Mutating a nanobody against a DUF1811 family protein

The target was a DUF1811 family protein: MERRFSEMTPYELTQKIGEFTDKARKAEQMGMINELAVYERKIDMAKAYLMDPESFRPGQIYYVDDRAFKIDHMKGTFAWGTFENSEERHAYPISLLKKEKQ

The starting nanobody, numbered sequentially rather than by an antibody scheme: QVQLVESGGGLVQAGDSLRLSCAASGRTLSNVVMGWFRQAPGKERERVASILWSRGVTDYADSVKGRFTISRDNAKRTLYLQMNTLKPEDTAVYYCAAMDDLVWSYWGQGTQVTVSS

Predicted structure:
Amino acid sequence: MERRFSEMTPYELTQKIGEFTDKARKAEQMGMINELAVYERKIDMAKAYLMDPESFRPGQIYYVDDRAFKIDHMKGTFAWGTFENSEERHAYPISLLKKEKQ
Amino acid sequence: QVQLVESGGGLVQAGDSLRLSCAASGRTLSNVVMGWFRQAPGKERERVASILWSRGVTDYADSVKGRFTISRDNAKRTLYLQMNTLKPEDTAVYYCAAMDDLVWSYWGQGTQVTVSS
Repeated sequence: MERRFSEMTPYELTQKIGEFTDKARKAEQMGMINELAVYERKIDMAKAYLMDPESFRPGQIYYVDDRAFKIDHMKGTFAWGTFENSEERHAYPISLLKKEKQ
Repeated sequence: QVQLVESGGGLVQAGDSLRLSCAASGRTLSNVVMGWFRQAPGKERERVASILWSRGVTDYADSVKGRFTISRDNAKRTLYLQMNTLKPEDTAVYYCAAMDDLVWSYWGQGTQVTVSS
């Protein structure tokens, strides 16, 4: 049974991220678009467990792919919110949120 | 910019204990992983212990399991390494490090620990 990221040590998390990164690179080289997306999502989720969810505040503006994203609430390592000029709710792992536009 | 300053090293006898401290200052990092590394003369730097301090999850090198304990006082931004039952092979310069973007980006200057037999 595969262990949950929440149960992994810092060492285990960084090893897993390296493993997923290698698999993503191989999937990209083989043109396996769906497989690439799976490993990219795993990387994003694992990275969030190396971050502090408490450092992300509801009501504050962050950036996802340079689009303004306002957090409504936090659930674990995920931030729930809406993009500027949209009522559609989205959830992103906090590893995808930037504090400044790039 | 993050500064890490170690203290608490010294000369002790085998079997003794020491407690190392690492005070962090400057910008707060989004990553919550800190660790202790050590380097003996002529050897490569090695990981001793690390902590994901927001959840208190730790890991240790096999050579120190059961003898060393990593901890952090989050309010003081201070990392600790309690070293018990010290052995001559623990002799090294001990470095505090903080992770940023999956890389150990910030390092202290190190504190010497010498264990005589």

All structures and binding effects described here were computed, and none was measured.

The first mutant was V32Y in CDR1, and computed binding went down sharply from that of the starting design, the initial template. The nanobody's Val32 had formed a backbone-to-backbone hydrogen bond with target Leu50 while resting against target Met51 and Asp52. The mutant could not be placed reliably, so its contacts were unknown. Where two backbones come this close, there may be too little room for a tyrosine ring.

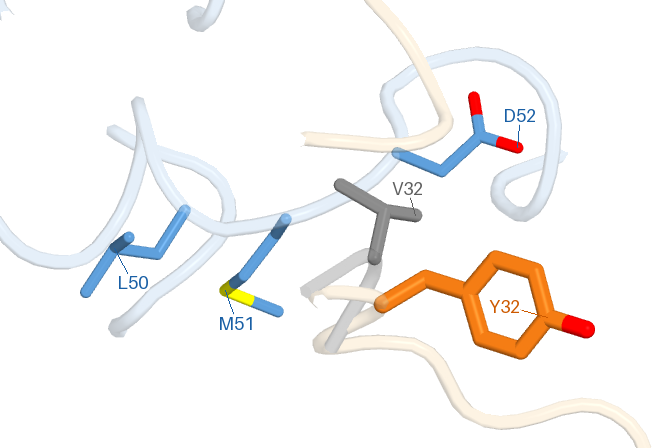
V32Y is shown beside target Leu50, Met51 and Asp52, with the old side chain in gray, the new one in orange and the target residues in blue. These views use one predicted model apiece and draw its polar contacts as dashes; the text goes by what most predictions agree on, which may be fewer bonds.

R55H, in CDR2, was strongly disfavored by the calculation. In the template, Arg55 hydrogen-bonded to the backbone of target Tyr49, whereas the histidine mutant gave no dependable complex. Arginine carries its hydrogen-bond donors at the end of a long, flexible chain, and the shorter histidine probably could not reach the same spot.

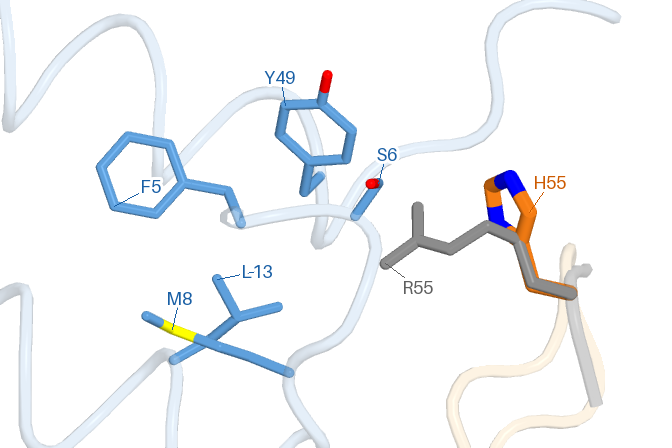
R55H is laid onto the template's pose near target Phe5, Ser6, Met8 and Tyr49.

With L52V, also in CDR2, the nanobody was predicted to bind much more weakly. Its Leu52 had lain against target Pro10 and Leu50, a nonpolar patch formed by separate stretches of the chain. The mutant's position was uncertain. Valine is also hydrophobic, but it is shorter by a carbon and may have been unable to span that patch.

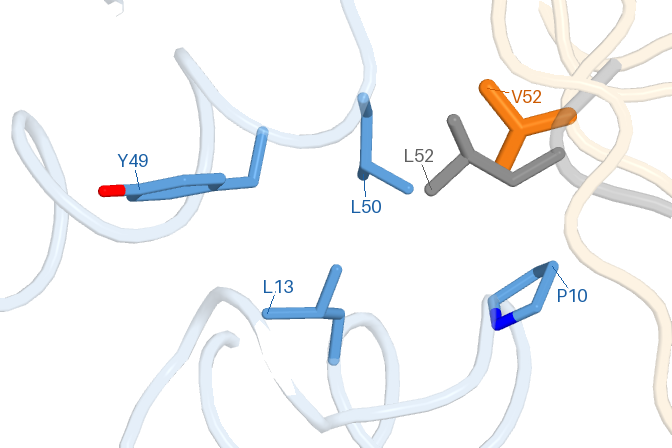
L52V is shown with target Pro10, Leu13, Tyr49 and Leu50.

Next came V57M in CDR2, and computed binding went up. The nanobody's Val57 had sat against target Thr9, while the longer methionine reached target Glu7 and Met8. Nanobody Ser50 also gained a contact with target Pro10. A flexible, unbranched side chain plausibly followed this part of the surface better than a short, branched one. The V57M mutant became the template.

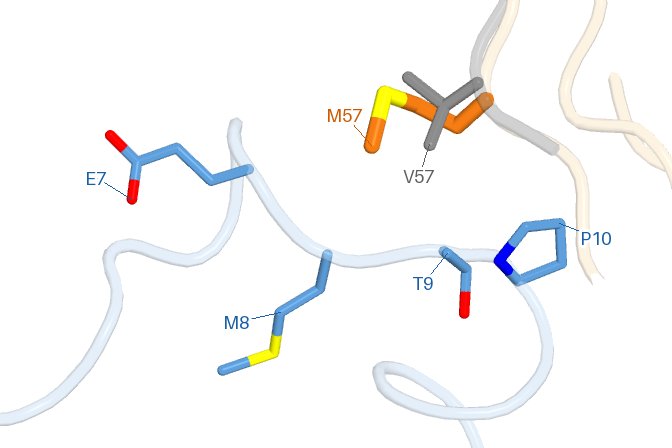
V57M is shown alongside target Glu7, Met8, Thr9 and Pro10.

The calculation heavily disfavored V32L+M57V relative to that template. This pair removed the methionine that had reached target Glu7 and Met8, and it enlarged the valine beside target Leu50, Met51 and Asp52. No trustworthy structure emerged, and this mutant alone could not show how the loss was divided between its mutations.

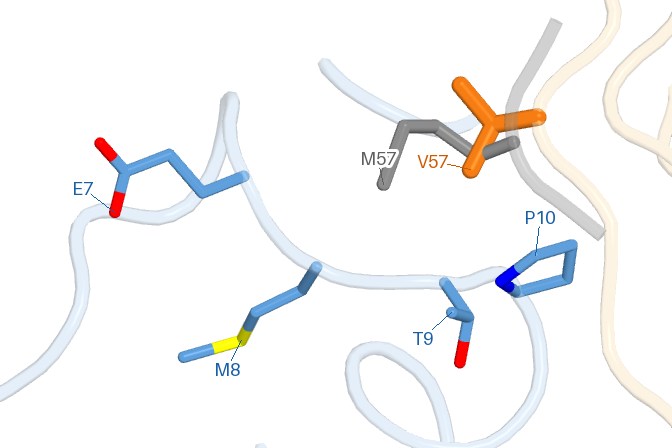
The M57V mutation is laid onto the template's pose beside target Glu7, Met8, Thr9 and Pro10.

S30Q+N31L, in CDR1, sent computed binding far down. The template's Ser30 shared a backbone hydrogen bond with target Asp52, and its Asn31 only grazed target Leu50 and Met51. Those modest contacts did not explain so large a loss, and the mutant had no reliable placement to inspect. The larger side chains may have crowded the interface or reshaped the loop, but neither mutation could be singled out.

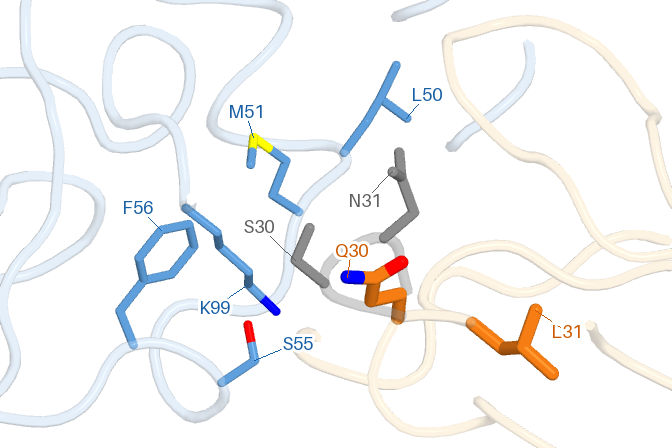
S30Q+N31L is shown near target Leu50, Met51, Ser55, Phe56 and Lys99.

For S30K+T58I, computed binding was essentially unchanged. Nanobody Lys30 lost the backbone hydrogen bond to target Asp52 and merely brushed target Met51. In CDR2, Thr58 had been at the fringe of target Thr9 and Pro10, and Ile58 stayed marginal, near Thr9 alone. Nanobody Val33 also lost its contact with target Leu50. Either the lost contacts mattered little or the mutations offset each other. Neither was carried forward.

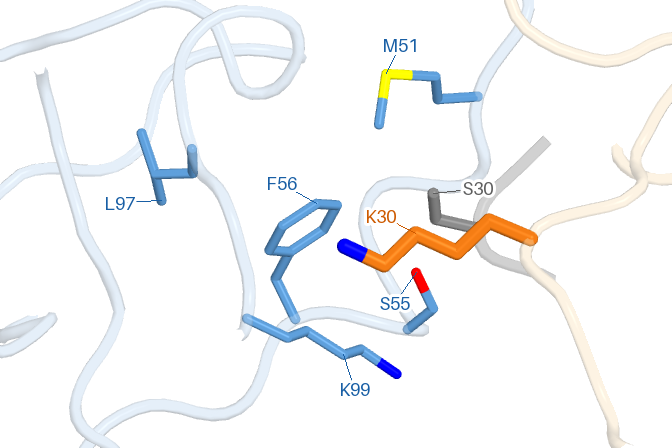
The S30K mutation is shown with target Met51, Ser55, Phe56, Leu97 and Lys99.

V32L on its own, with Met57 retained, was predicted to bind far more weakly than the template. The close fit of nanobody Val32 against target Leu50, Met51 and Asp52 gave way to an unresolved binding mode. This mutation was therefore enough to cause a loss like that of the earlier V32L+M57V. Both leucine and tyrosine had now fared badly here, suggesting that the position needed valine's small size, its beta branching, or both.

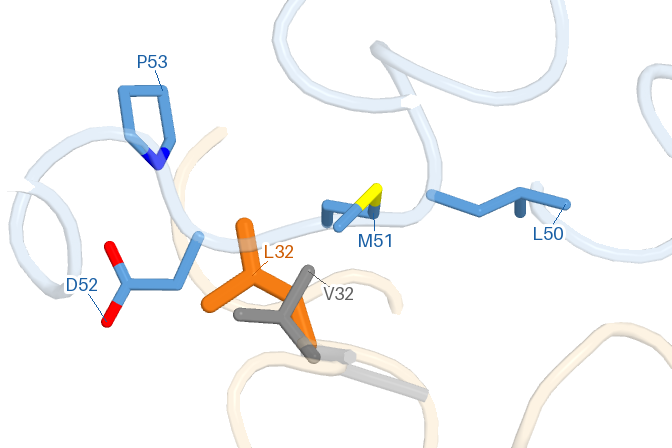
V32L is shown beside target Leu50, Met51, Asp52 and Pro53.

In CDR3, L102F made computed binding go up by a wide margin. The nanobody's Leu102 had contacted target Ile17 and Lys47. Phenylalanine kept Lys47 and exchanged Ile17 for target Leu50 and Met51, while nanobody Val33 lost its contact with that leucine. The broad ring probably suited the nonpolar surface offered by leucine, methionine and the hydrocarbon stem of lysine. The template now carried V57M+L102F.

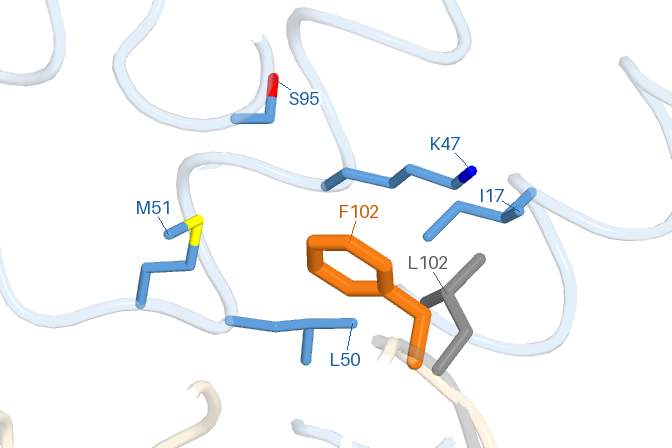
L102F is shown among target Ile17, Lys47, Leu50, Met51 and Ser95.

L52I left computed binding about level with the new template. Nanobody Ile52 kept the contact with target Pro10 but gave up target Leu50, which nanobody Val33 picked up again, perhaps in compensation. Set beside L52V, this suggested that the position tolerated a different branching pattern as long as the side chain kept leucine's bulk. The template retained Leu52.

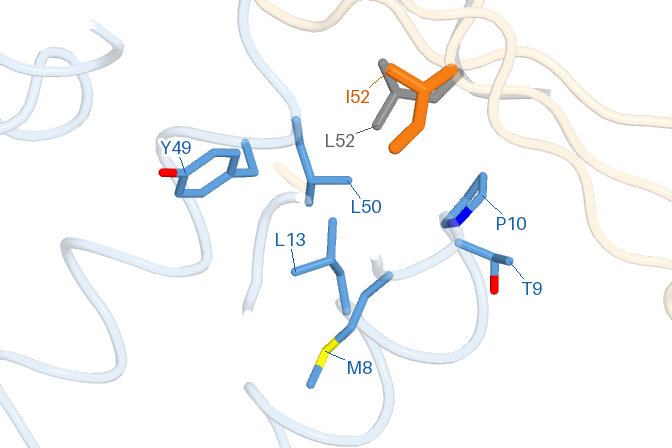
L52I is shown with target Pro10, Leu13, Tyr49, Leu50 and nearby residues.

The double mutant S30D+I51Y was favored by the calculation. In this template Ser30 only skimmed target Leu50 and Met51, whereas Asp30 formed a salt bridge with target Lys99. Nanobody position 51, in CDR2, made little contact with target Pro10 as either isoleucine or tyrosine. Elsewhere, nanobody Ser54 gained a hydrogen bond to the backbone of target Met51 and a contact with target Asp52. Nanobody Asn31 lost a hydrogen bond to the backbone of target Leu50, and nanobody Met57 lost touch with target Glu7. The new charge pair was a plausible source of the gain, although this comparison could not separate the mutations. Both joined the template.

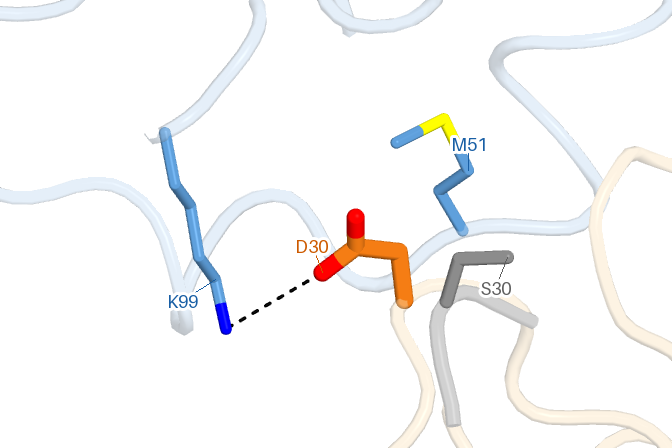
The S30D mutation is shown with target Met51 and Lys99.

Computed binding went steeply down with F102E. The nanobody's Phe102 had covered target Lys47, Leu50 and Met51, and the glutamate mutant could not be positioned with any certainty. An acid might look like a natural partner for that lysine, but the template's contact there was one of packing. Losing the ring and bringing a charge up to a largely nonpolar surface probably cost more than any ion pair could repay.

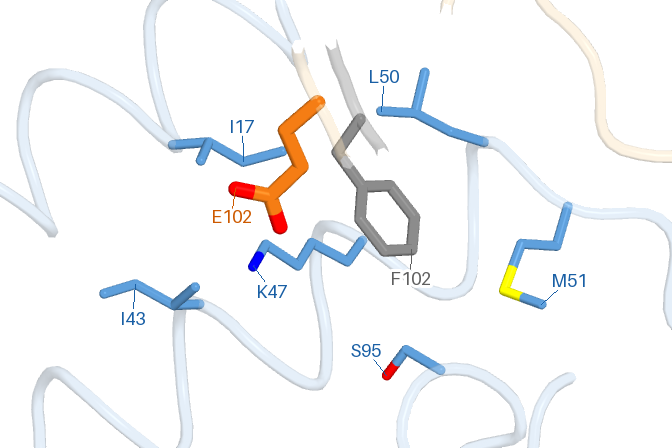
F102E is laid onto the template's pose among target Ile17, Ile43, Lys47, Leu50 and Met51.

The R55L mutant was predicted to bind much more weakly. By this stage, the template's Arg55 hydrogen-bonded to the backbones of target Ser6, Met8 and Tyr49, and it also leaned on Ser6 and Tyr49. Leucine, whose side chain cannot donate hydrogen bonds, yielded no credible complex. Together with R55H, this pointed to a need for both length and donor groups, which arginine combines.

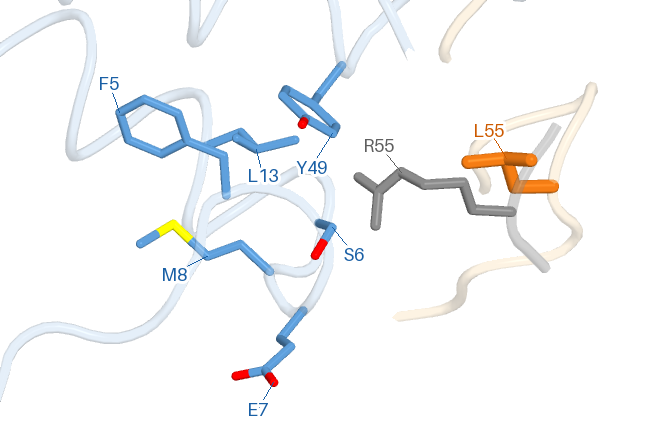
R55L is laid onto the template's pose near target Ser6, Glu7, Met8 and Tyr49.

D59T, in CDR2, was disfavored by a large margin in the calculation. The nanobody's Asp59 had nestled against target Thr9, Pro10 and Tyr11 and hydrogen-bonded to the Tyr11 backbone. Those residues lie at the start of a helix, where exposed backbone NH groups often welcome a carboxylate. Neutral threonine was probably a poor substitute, though the mutant's structure was too uncertain to confirm that.

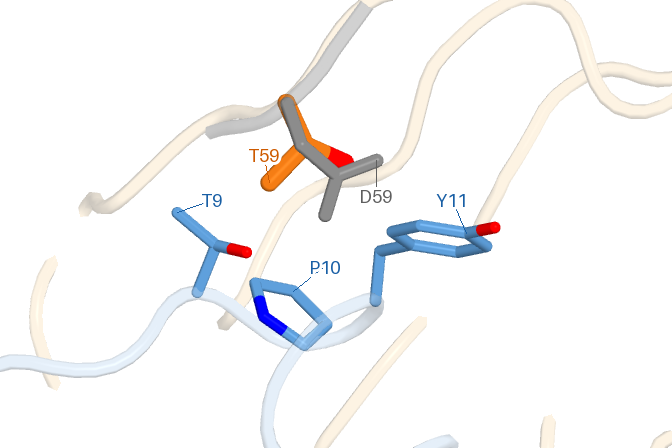
D59T is shown beside target Thr9, Pro10 and Tyr11.

With the reversion D30S, which left nanobody Tyr51 in place, computed binding went down. The salt bridge to target Lys99 disappeared, and the serine made only glancing contact with target Met51. Nanobody Val33 came away from target Leu50, and nanobody Ser54 lost its hydrogen bond to target Met51. This isolated a contribution from Asp30, probably through the charge pair and perhaps through steadying nearby contacts. The aspartate stayed in the template.

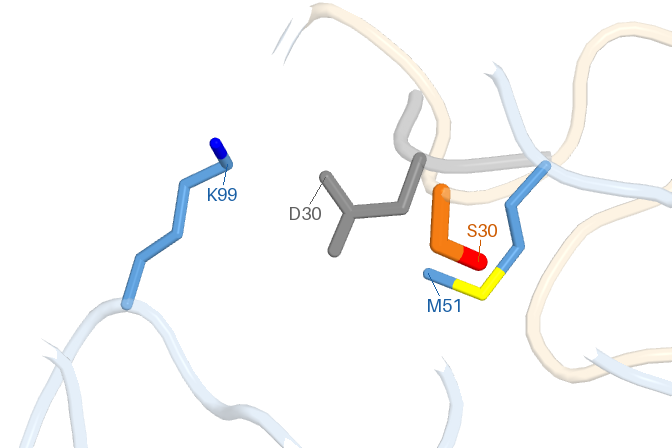
D30S is shown near target Met51 and Lys99.

M57V+F102L restored two starting residues and was predicted to bind far more weakly. Nanobody position 57 kept target Thr9 but lost target Met8, and position 102 fell back from target Leu50 and Met51 to Ile17 while keeping Lys47. Nanobody Asp30 traded its salt bridge for a contact with target Met51. Nanobody Arg47 and Ser50 lost target Tyr11 and Pro10, respectively, and a new contact between nanobody Met99 and target Thr14 did not make up the difference. The result agreed with the earlier single mutants, without showing how much each reversion cost here. The template was kept.

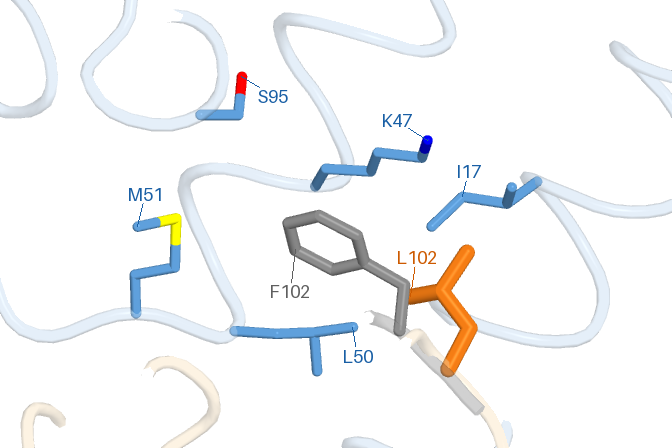
The F102L mutation is shown among target Ile17, Lys47, Leu50, Met51 and Ser95.

The best design overall was S30D+I51Y+V57M+L102F, which had a confidently modelled interface and was predicted to bind far more tightly than the starting nanobody.

Its sequence: QVQLVESGGGLVQAGDSLRLSCAASGRTLDNVVMGWFRQAPGKERERVASYLWSRGMTDYADSVKGRFTISRDNAKRTLYLQMNTLKPEDTAVYYCAAMDDFVWSYWGQGTQVTVSS

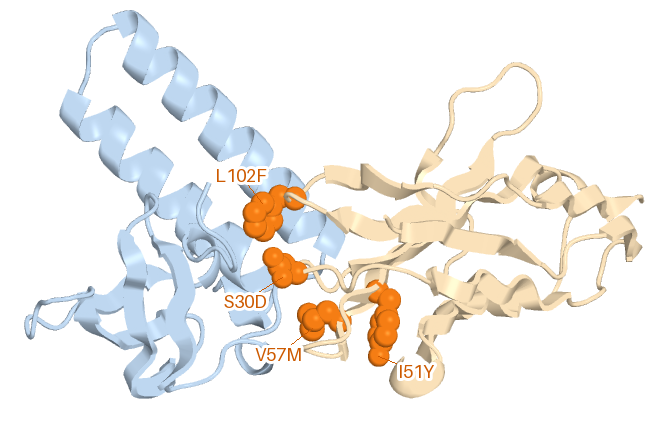
The whole final complex is shown with the target in pale blue, the nanobody in pale orange and the side chains of S30D+I51Y+V57M+L102F as orange spheres.

Against this target, the predictions favored a binder that covered the nonpolar surface around target Pro10, Leu50 and Met51 and hydrogen-bonded to the exposed backbone nearby. On the nanobody, the packing called for an aromatic ring at 102, a long, flexible methionine at 57, a compact valine at 32, and leucine or isoleucine at 52. The preferred polar residues were arginine at 55 to reach the backbone of target Ser6, Met8 and Tyr49, aspartate at 59 for the helix start at target Tyr11, and aspartate at 30 opposite target Lys99. Nanobody Val33, Arg47, Ser50, Ser54 and Met99 added contacts but were never mutated, and nanobody Tyr51 was carried along without a demonstrated benefit of its own.

The calculations argued against enlarging nanobody position 32, shrinking 52 or 57 to valine, or putting glutamate or leucine in place of the ring at 102. They also disfavored histidine or leucine at 55, threonine at 59, and the paired S30Q+N31L. Even conservative swaps such as V32L and L52V carried large predicted penalties, so side-chain size and shape appeared to matter here along with chemical class.